The target is a cytochrome c domain-containing protein from Alphaproteobacteria, and the sequence shown may be a single domain of it. The binding site is a largely helical surface, rich in small and polar residues and bordered by loops.

Target sequence: MTRSIIAALLFAHAAPACDARAESADASKGSYAPGLADIMIMTQVRHAKLWLAGDVGNWDLADYEIDELKEGLEDVVKYFPKYKDVPVGQMIEGTIMTPIGEVEGAIKARDRARFVAAYNNLTAACNTCHQSANRPFIVIQRPTGSAFPNQSFAPKRP

Starting minibinder, 85 residues: QDLESLDASDFSDEEAPYELKTLLNQLINILEAFKKQAAKDGDDDEEAVKKFKKKLFKIFINEAKQYGVELTEEQVEEMFEASQQ

In silico complex, binder last:
């Protein structure tokens, strides 16, 4: 009996690793919400891919990326109306959604020059919010190259 | 008017850099968002709004300098007030 108890103690060390991490995402209403920084890192990825697609006229991919970027920022509005003393949700609505609409319009028109101007306005709005939220050290810029060696951004051939 | 008069040092109605006009509008919207959230929280702390507004003024003043435009806080305050009712 005592020897079996010692073996159970060894299994007890493994038991904490068997927590609810295996739960299905649909089963745990409100058990996990992304932090603000988690949403912003994904937004940064979408911002980069948006440029890489639009720069070469891959308008289908650019449309996908702006939709995903917009959805992520809508999640910030929903889950983070206020972060400490900063109303990040309302600031996003007041500053970012208009540039997003401009990017969407340029993509729909398939107009690269208009896309470049709209993308620059979107990027500026990102940085204005960061400065206003006392995060001036977070500077977003147009990507200088692709960080996605496993993805082609070229438009599909007809 | 001469197209070369569009240099970044001009902050006139037609010749101000597009980037500065865009920034001004963004900061005005951010200030309005701050005021709306304070009202929702029942926080009538006028000092918090004043302090935040001065931070936004500094952001605009610093960016304007990169276009050769020198502004005082009083001039920026007038720009903010002219954009509101």
């Amino acid at each position: 009996m005592t020897r079996s108890i010692i073996a159970a103690l060894l299994f007890a060390h493994a038991a904490p690793a068997c927590d609810a991490r295996a739960e299905s995402a649909d089963a745990s209403k409100g058990s996990y919400a992304p932090g603000l920084a988690d949403i912003m890192i994904m937004t940064q990825v979408r911002h980069a891919k948006l440029w890489l697609a639009g720069d070469v006229g891959n308008w289908d991919l650019a449309d996908y990326e702006i939709d995903e970027l917009k959805e992520g920022l809508e999640d910030v509005v929903k889950y983070f109306p206020k972060y400490k003393d900063v109303p990040v949700g309302q600031m996003i609505e007041g500053t970012i959604m208009t540039p997003i609409g401009e990017v969407e319009g340029a993509i729909k028109a398939r107009d690269r020059a208009r896309f470049v101007a709209a993308y620059n306005n979107l990027t500026a709005a990102c940085n204005t919010c960061h400065q206003s939220a006392n995060r001036p050290f977070i500077v977003i810029q147009r990507p200088t190259g692709s960080a996605f060696p496993n993805q082609s951004f070229a438009p599909k051939r007809p | 008017q001469d197209l070369e008069s569009l240099d970044a040092s001009d902050f006139s109605d037609e010749e101000a850099p597009y980037e500065l006009k865009t920034l001004l509008n963004q900061l005005i919207n951010i200030l309005e968002a701050f005021k709306k959230q304070a009202a929702k929280d029942g926080d009538d702390d006028e000092e918090a709004v004043k302090k935040f507004k001065k931070k936004l003024f500094k952001i605009f003043i610093n960016e304007a300098k990169q276009y050769g435009v020198e502004l005082t806080e009083e001039q920026v305050e007038e720009m903010f007030e002219a954009s509101q009712q």

All structures and binding effects described here are computed, and none has been measured.

The binder's second helix makes most of the interface. Its Leu23, Gln26 and Leu27 gather around target Thr128, Ile30 and Ala33 lie against target Met91, and Phe34, Gln37 and Asp41 reach the target loop residues Pro87 and Lys82. The third helix adds contacts at target Gln131 and Ser132. Each round alters the best binder so far, called the parent, and is judged against it.

The first round makes the substitution Phe52Leu in the third helix, where the phenylalanine only grazes target Ser132. In this variant, interaction with the target is predicted to be disfavoured, and the parent is retained. No reliable bound structure emerges. So marginal a contact hardly explains the loss, although the ring may help support the binder's own fold.

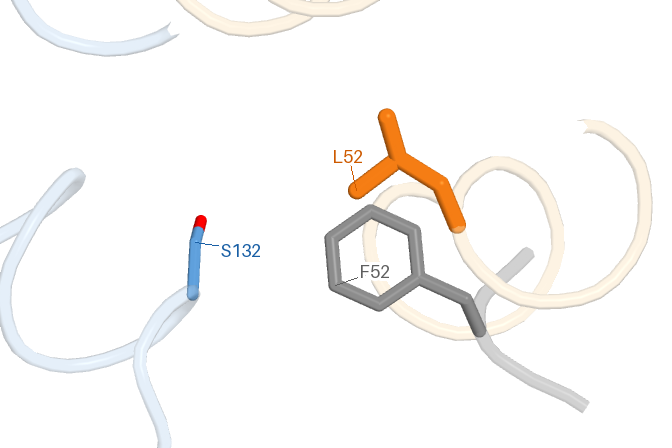
Phe52Leu beside target Ser132, with the old side chain in gray, the new one in orange and the target in blue. The close-ups each come from a single predicted structure, whose polar contacts are dashed; the text counts only contacts that most of the models share.

Gln26Ile replaces a second-helix glutamine that rests on target Ala125 and hydrogen-bonds to Thr128. Predicted association is on par with the parent, which stays. The isoleucine lies against target Thr95, Ala124, Ala125 and Thr128 but cannot form the hydrogen bond, and binder Asn29 no longer packs against target Gly94. Broader nonpolar contact appears to offset these losses without exceeding them.

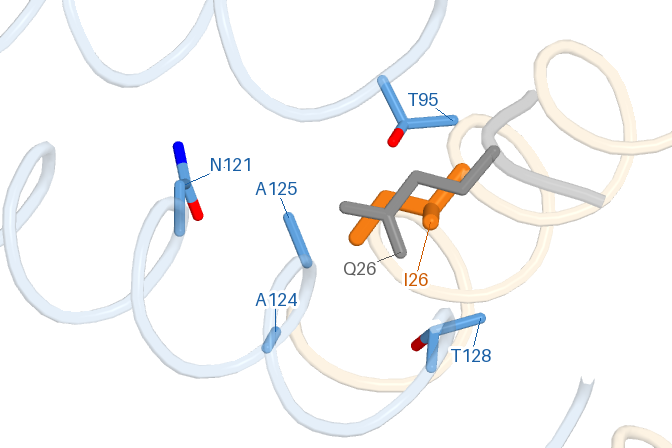
Gln26Ile with target Thr95, Asn121, Ala124, Ala125 and Thr128.

Asp41Glu lengthens the second-helix acid that forms a salt bridge with target Lys82. Modelled binding is preserved, and the substitution is not carried forward. Glutamate makes the same bridge, which suggests that the flexible lysine can meet a carboxylate at either reach.

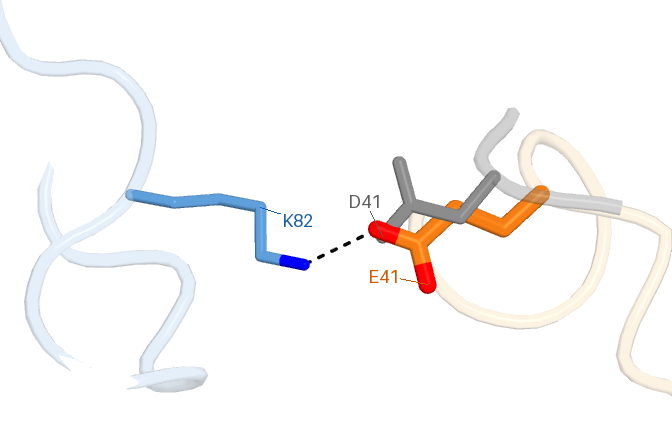
Asp41Glu with target Lys82.

The next round combines two second-helix substitutions, Tyr18His/Ile30Phe. Tyr18 brushes target Asn121, while Ile30 sits centrally against target Met91, Thr95 and Ser132. Interaction is predicted to be strongly disfavoured, and both are discarded. The variant cannot be placed on the target with confidence. An aromatic ring may be too bulky for the space isoleucine fills, but the two effects cannot be separated here.

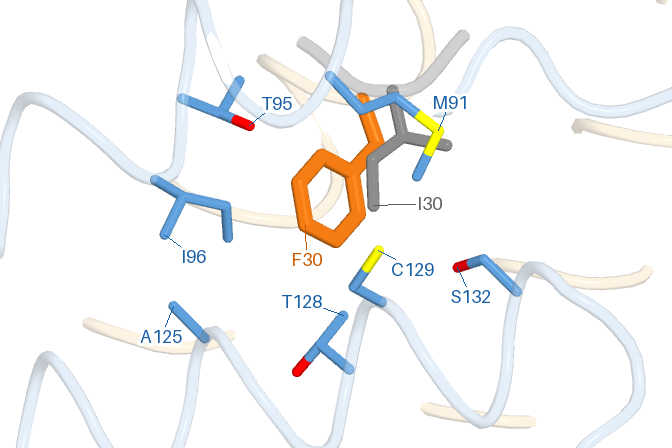
Ile30Phe among target residues including Met91, Thr95, Thr128 and Ser132.

Ala33Glu lies a helical turn beyond Ile30, where the alanine methyl meets target Gln90 and Met91. Computed association is far weaker than for the parent, so alanine stays. There is no dependable model of the new contacts. A long, charged side chain probably fits poorly where the helices approach so closely, and nearby target Glu93 may add repulsion.

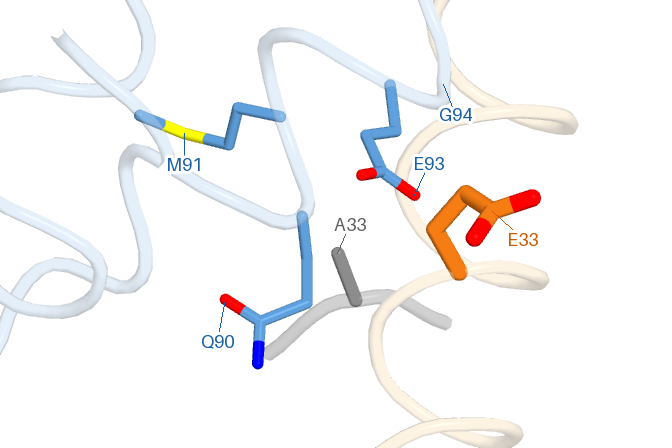
Ala33Glu with target Gln90, Met91, Glu93 and Gly94.

Tyr18Glu/Ala33Val puts an acid in place of the tyrosine that skims target Asn121, and a branched hydrocarbon in place of the methyl against target Gln90 and Met91. Predicted binding is diminished, and the parent stands. The bound arrangement is uncertain. Valine could crowd the target helix even without a charge, though the substitution at position 18 may also contribute.

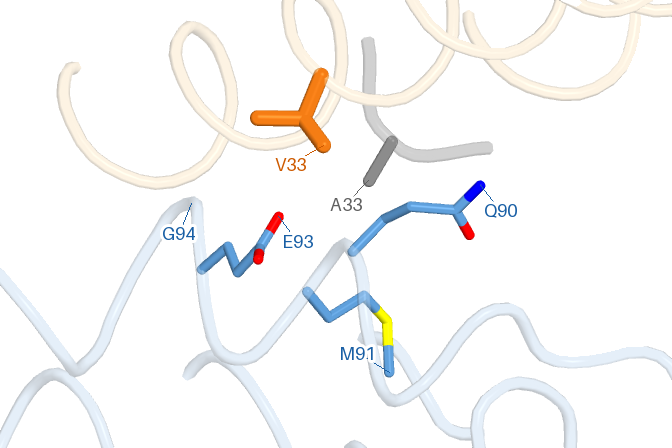
Ala33Val with target Gln90, Met91, Glu93 and Gly94.

Ile30Thr/Ile59Phe alters both contacting helices. Ile30 touches target Met91, Thr95 and Ser132, and Ile59, in the third helix, leans on target Gln131. Interaction is expected to be heavily disfavoured, and neither substitution is kept. No trustworthy complex is obtained. Threonine retains the branching of isoleucine but is smaller and more polar, so it may weaken the central packing. The added bulk at position 59 could also be responsible.

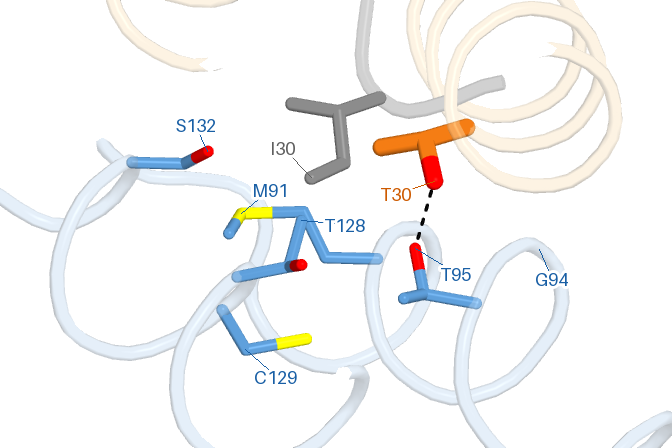
Ile30Thr among target residues including Met91, Thr95, Thr128 and Ser132.

Lys36Tyr changes a second-helix lysine that has only a glancing contact with target Gln90. Predicted association is level with the parent, and lysine is retained. The tyrosine settles against Gln90, while binder Lys55 loses its hydrogen bond to the backbone of target Ser132. The gain and the loss plausibly cancel.

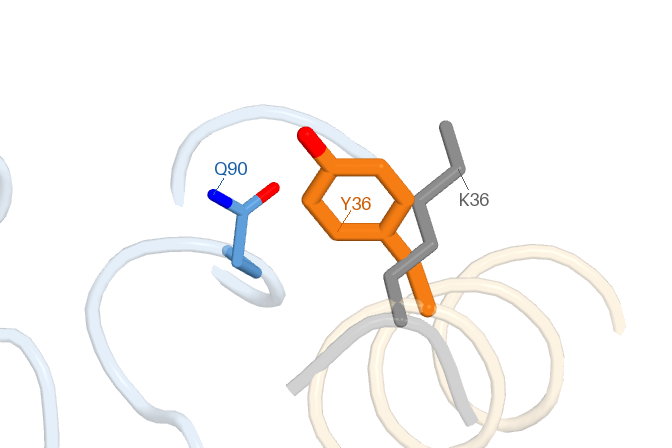
Lys36Tyr with target Gln90.

Ala33Thr, made alone, modestly enlarges the side chain facing target Gln90 and Met91. Modelled binding is diminished, and the substitution is dropped. Its contacts cannot be assigned reliably. Charged, nonpolar and polar replacements of Ala33 have all appeared in poorer variants, so a shortage of room is the simplest shared explanation.

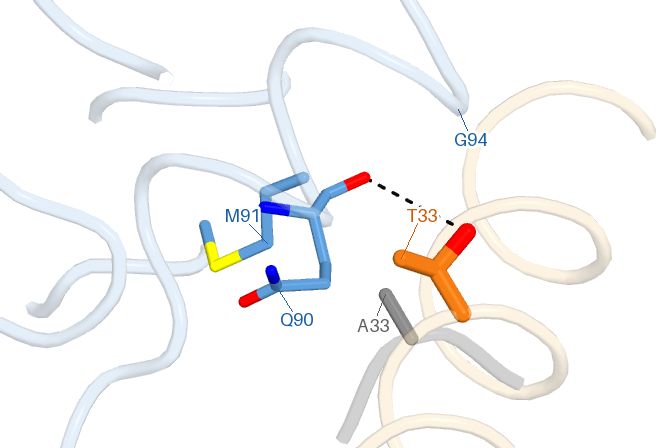
Ala33Thr with target Gln90, Met91 and Gly94.

Leu23Lys replaces a second-helix leucine that lies against target Thr128. In this variant, interaction is predicted to be strongly favoured, and it becomes the parent. The lysine still packs against Thr128 and adds hydrogen bonds to target Thr128 and Gln131. Its methylene chain seems to do the work of the leucine, while its amino group engages polar partners that a hydrocarbon cannot satisfy.

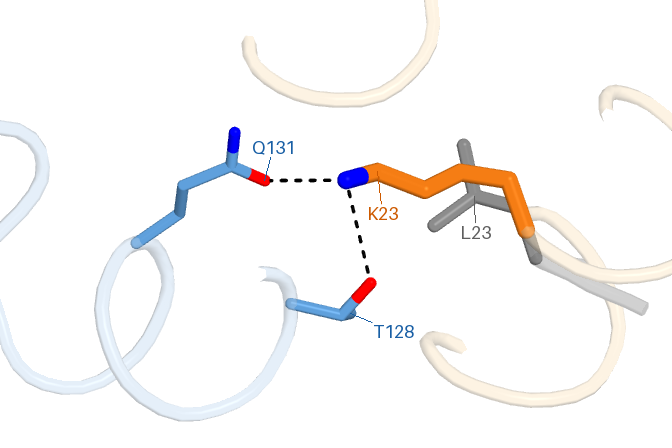
Leu23Lys with target Thr128 and Gln131.

Ile30Phe/Leu56Ile is made on this parent, in which Ile30 contacts target Met91, Thr95, Thr128 and Ser132, and third-helix Leu56 also rests on Ser132. Predicted association falls far below that of the parent, and the pair is set aside. The phenylalanine keeps those neighbours and reaches target Cys129, but Ile56 scarcely meets Ser132, and binder Asn29 loses its hydrogen bond to the backbone of target Gly94. The ring may wedge the surfaces apart. Both variants containing it fare very poorly, although neither tests it alone.

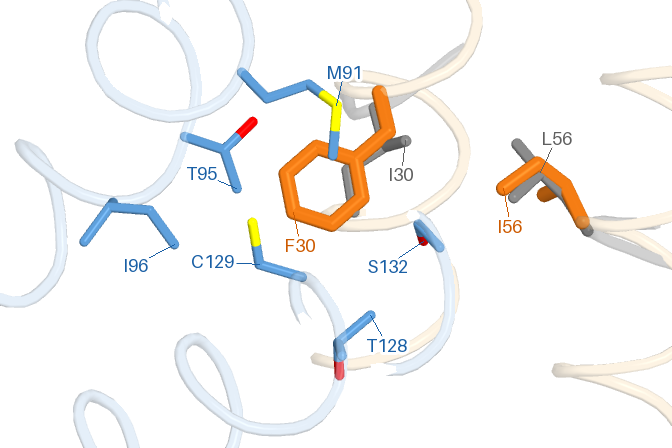
Ile30Phe/Leu56Ile with target Met91, Thr95, Ile96, Thr128, Cys129 and Ser132.

Ser5Asp introduces a charge in the first helix, at a position with no persistent target contact. Computed binding is preserved, and the parent is unchanged. The aspartate finds no lasting partner on the target either, which probably accounts for the indifference.

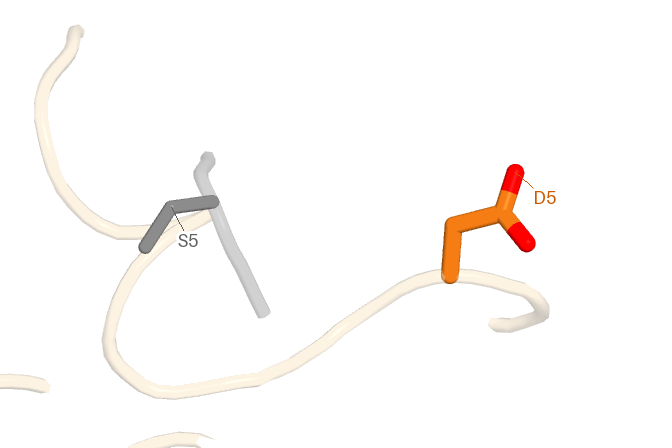
Ser5Asp, with the old binder superimposed on the new pose and no target residue near enough to draw.

Tyr18Lys removes a ring that, in the present parent, both lies against target Asn121 and hydrogen-bonds to it. Interaction is predicted to be essentially unaffected, and tyrosine stays. The lysine makes no stable contact with the target, so the link to Asn121 appears to contribute little.

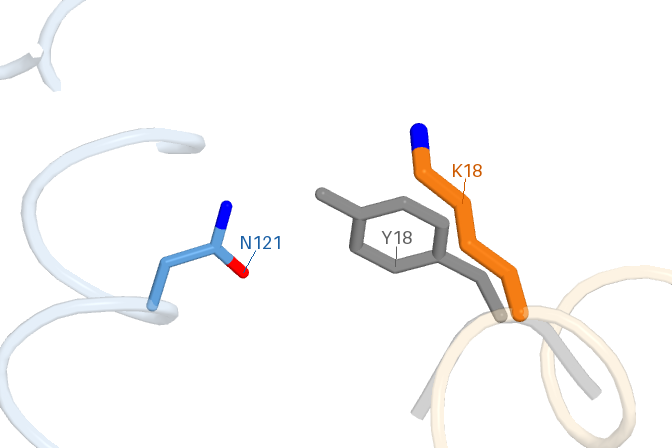
Tyr18Lys with target Asn121.

Gln26Asn/Lys55His changes two polar contacts. Gln26 touches target Thr95, Ala125 and Thr128 and hydrogen-bonds to the last of these, while third-helix Lys55 bonds to the backbone of target Ser132. Predicted association is favoured over the parent, and both substitutions are carried forward.

Asn26 keeps the packing but gives up the hydrogen bond, and binder Asn29 loses its bond to the backbone of target Gly94. His55 retains the backbone bond to Ser132, presses against that residue and gains a hydrogen bond to target Asn134. An imidazole that both packs and bonds is a plausible source of the gain, but neither substitution is tested separately.

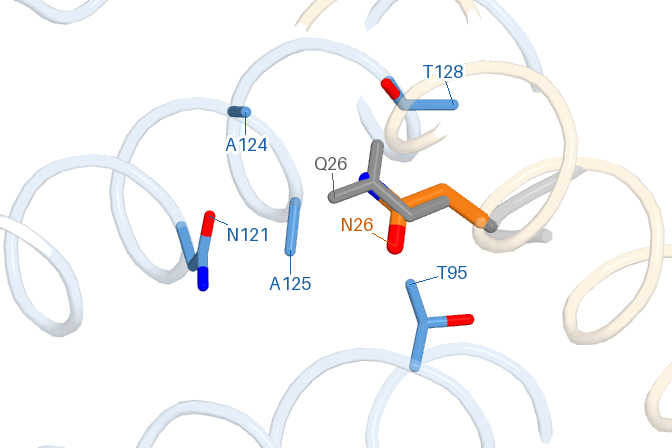
Gln26Asn with target Thr95, Asn121, Ala124, Ala125 and Thr128.

Val69Leu enlarges a binder loop residue that has no sustained contact with the target. Modelled binding is preserved, and the substitution is not adopted. Leucine likewise stays out of the interface, where a conservative exchange presumably matters little.

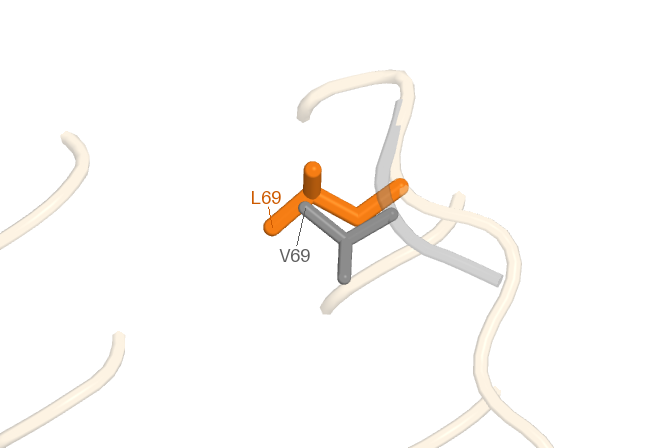
Val69Leu, with no target residue near enough to draw.

Asp2Thr removes a charge at the start of the first helix, where the aspartate has no regular partner on the target. Predicted association matches that of the parent, which is kept. Threonine acquires no partner, consistent with this end of the binder playing little part in recognition.

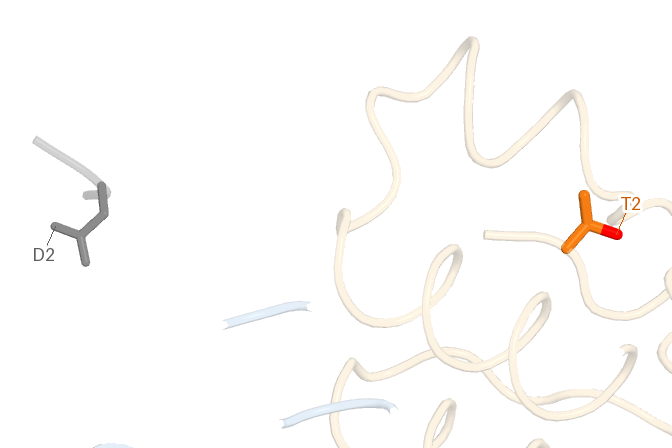
Asp2Thr, with the old binder superimposed on the new pose and no target residue within drawing range.

Tyr18Gln/Gln37Met alters widely separated points on the second helix. Tyr18 hydrogen-bonds to target Asn121, and Gln37 lies against target Lys82, Pro87 and Gln90. Interaction is predicted to be disfavoured, and the parent is retained. Gln18 has no consistent target contact, Met37 keeps the neighbours of the glutamine it replaces, and binder Lys36 loses the packing it has on target Gln90 in the parent. Since Tyr18Lys gives up Asn121 at no evident cost, the loss of an amide among polar neighbours at position 37 may matter more, but this remains an inference.

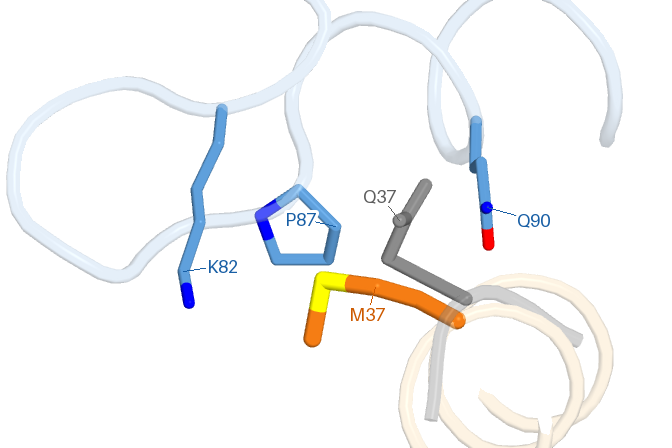
Gln37Met with target Lys82, Pro87 and Gln90.

The best design overall is Leu23Lys/Gln26Asn/Lys55His. Its predicted binding is far better than that of the starting binder, and its interface is modelled with confidence.

Final sequence: QDLESLDASDFSDEEAPYELKTKLNNLINILEAFKKQAAKDGDDDEEAVKKFKKHLFKIFINEAKQYGVELTEEQVEEMFEASQQ

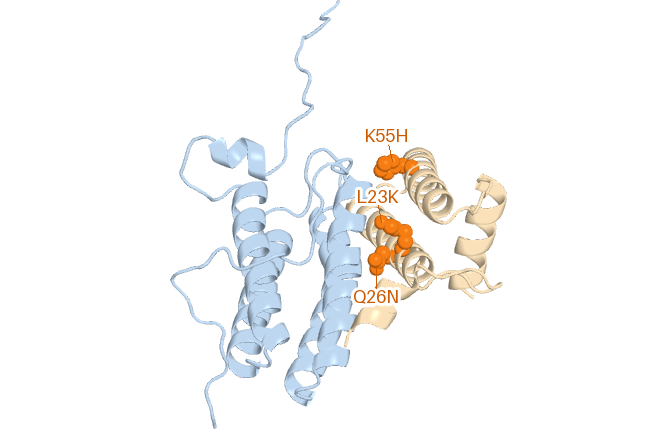
The whole final complex, with the target in pale blue, the binder in pale orange and the side chains of Leu23Lys/Gln26Asn/Lys55His as orange spheres.

Against this target, the predictions favour a closely fitted nonpolar centre flanked by side chains that can both pack and hydrogen-bond. The centre is best served by a medium-sized aliphatic residue, Ile30, and a very small one, Ala33, both against target Met91. Binder Leu27, Phe34, Leu56 and Ile59 supply the surrounding packing, though none is tested alone. The clearest gain comes from lysine at position 23, which engages target Thr128 and Gln131. Asn26 and His55 are favoured as a pair, with the histidine reaching target Ser132 and Asn134. Either acid at position 41 pairs with target Lys82, and glutamine is the safer choice at position 37.

The predictions argue against enlarging Ala33 or reducing Phe52 to leucine and, on the evidence of paired substitutions, against an aromatic or small polar residue at position 30. Extra packing at positions 26 and 36 brings no computed benefit when a hydrogen bond is lost along with it, and the substitutions tried away from the interface leave predicted binding much as it is.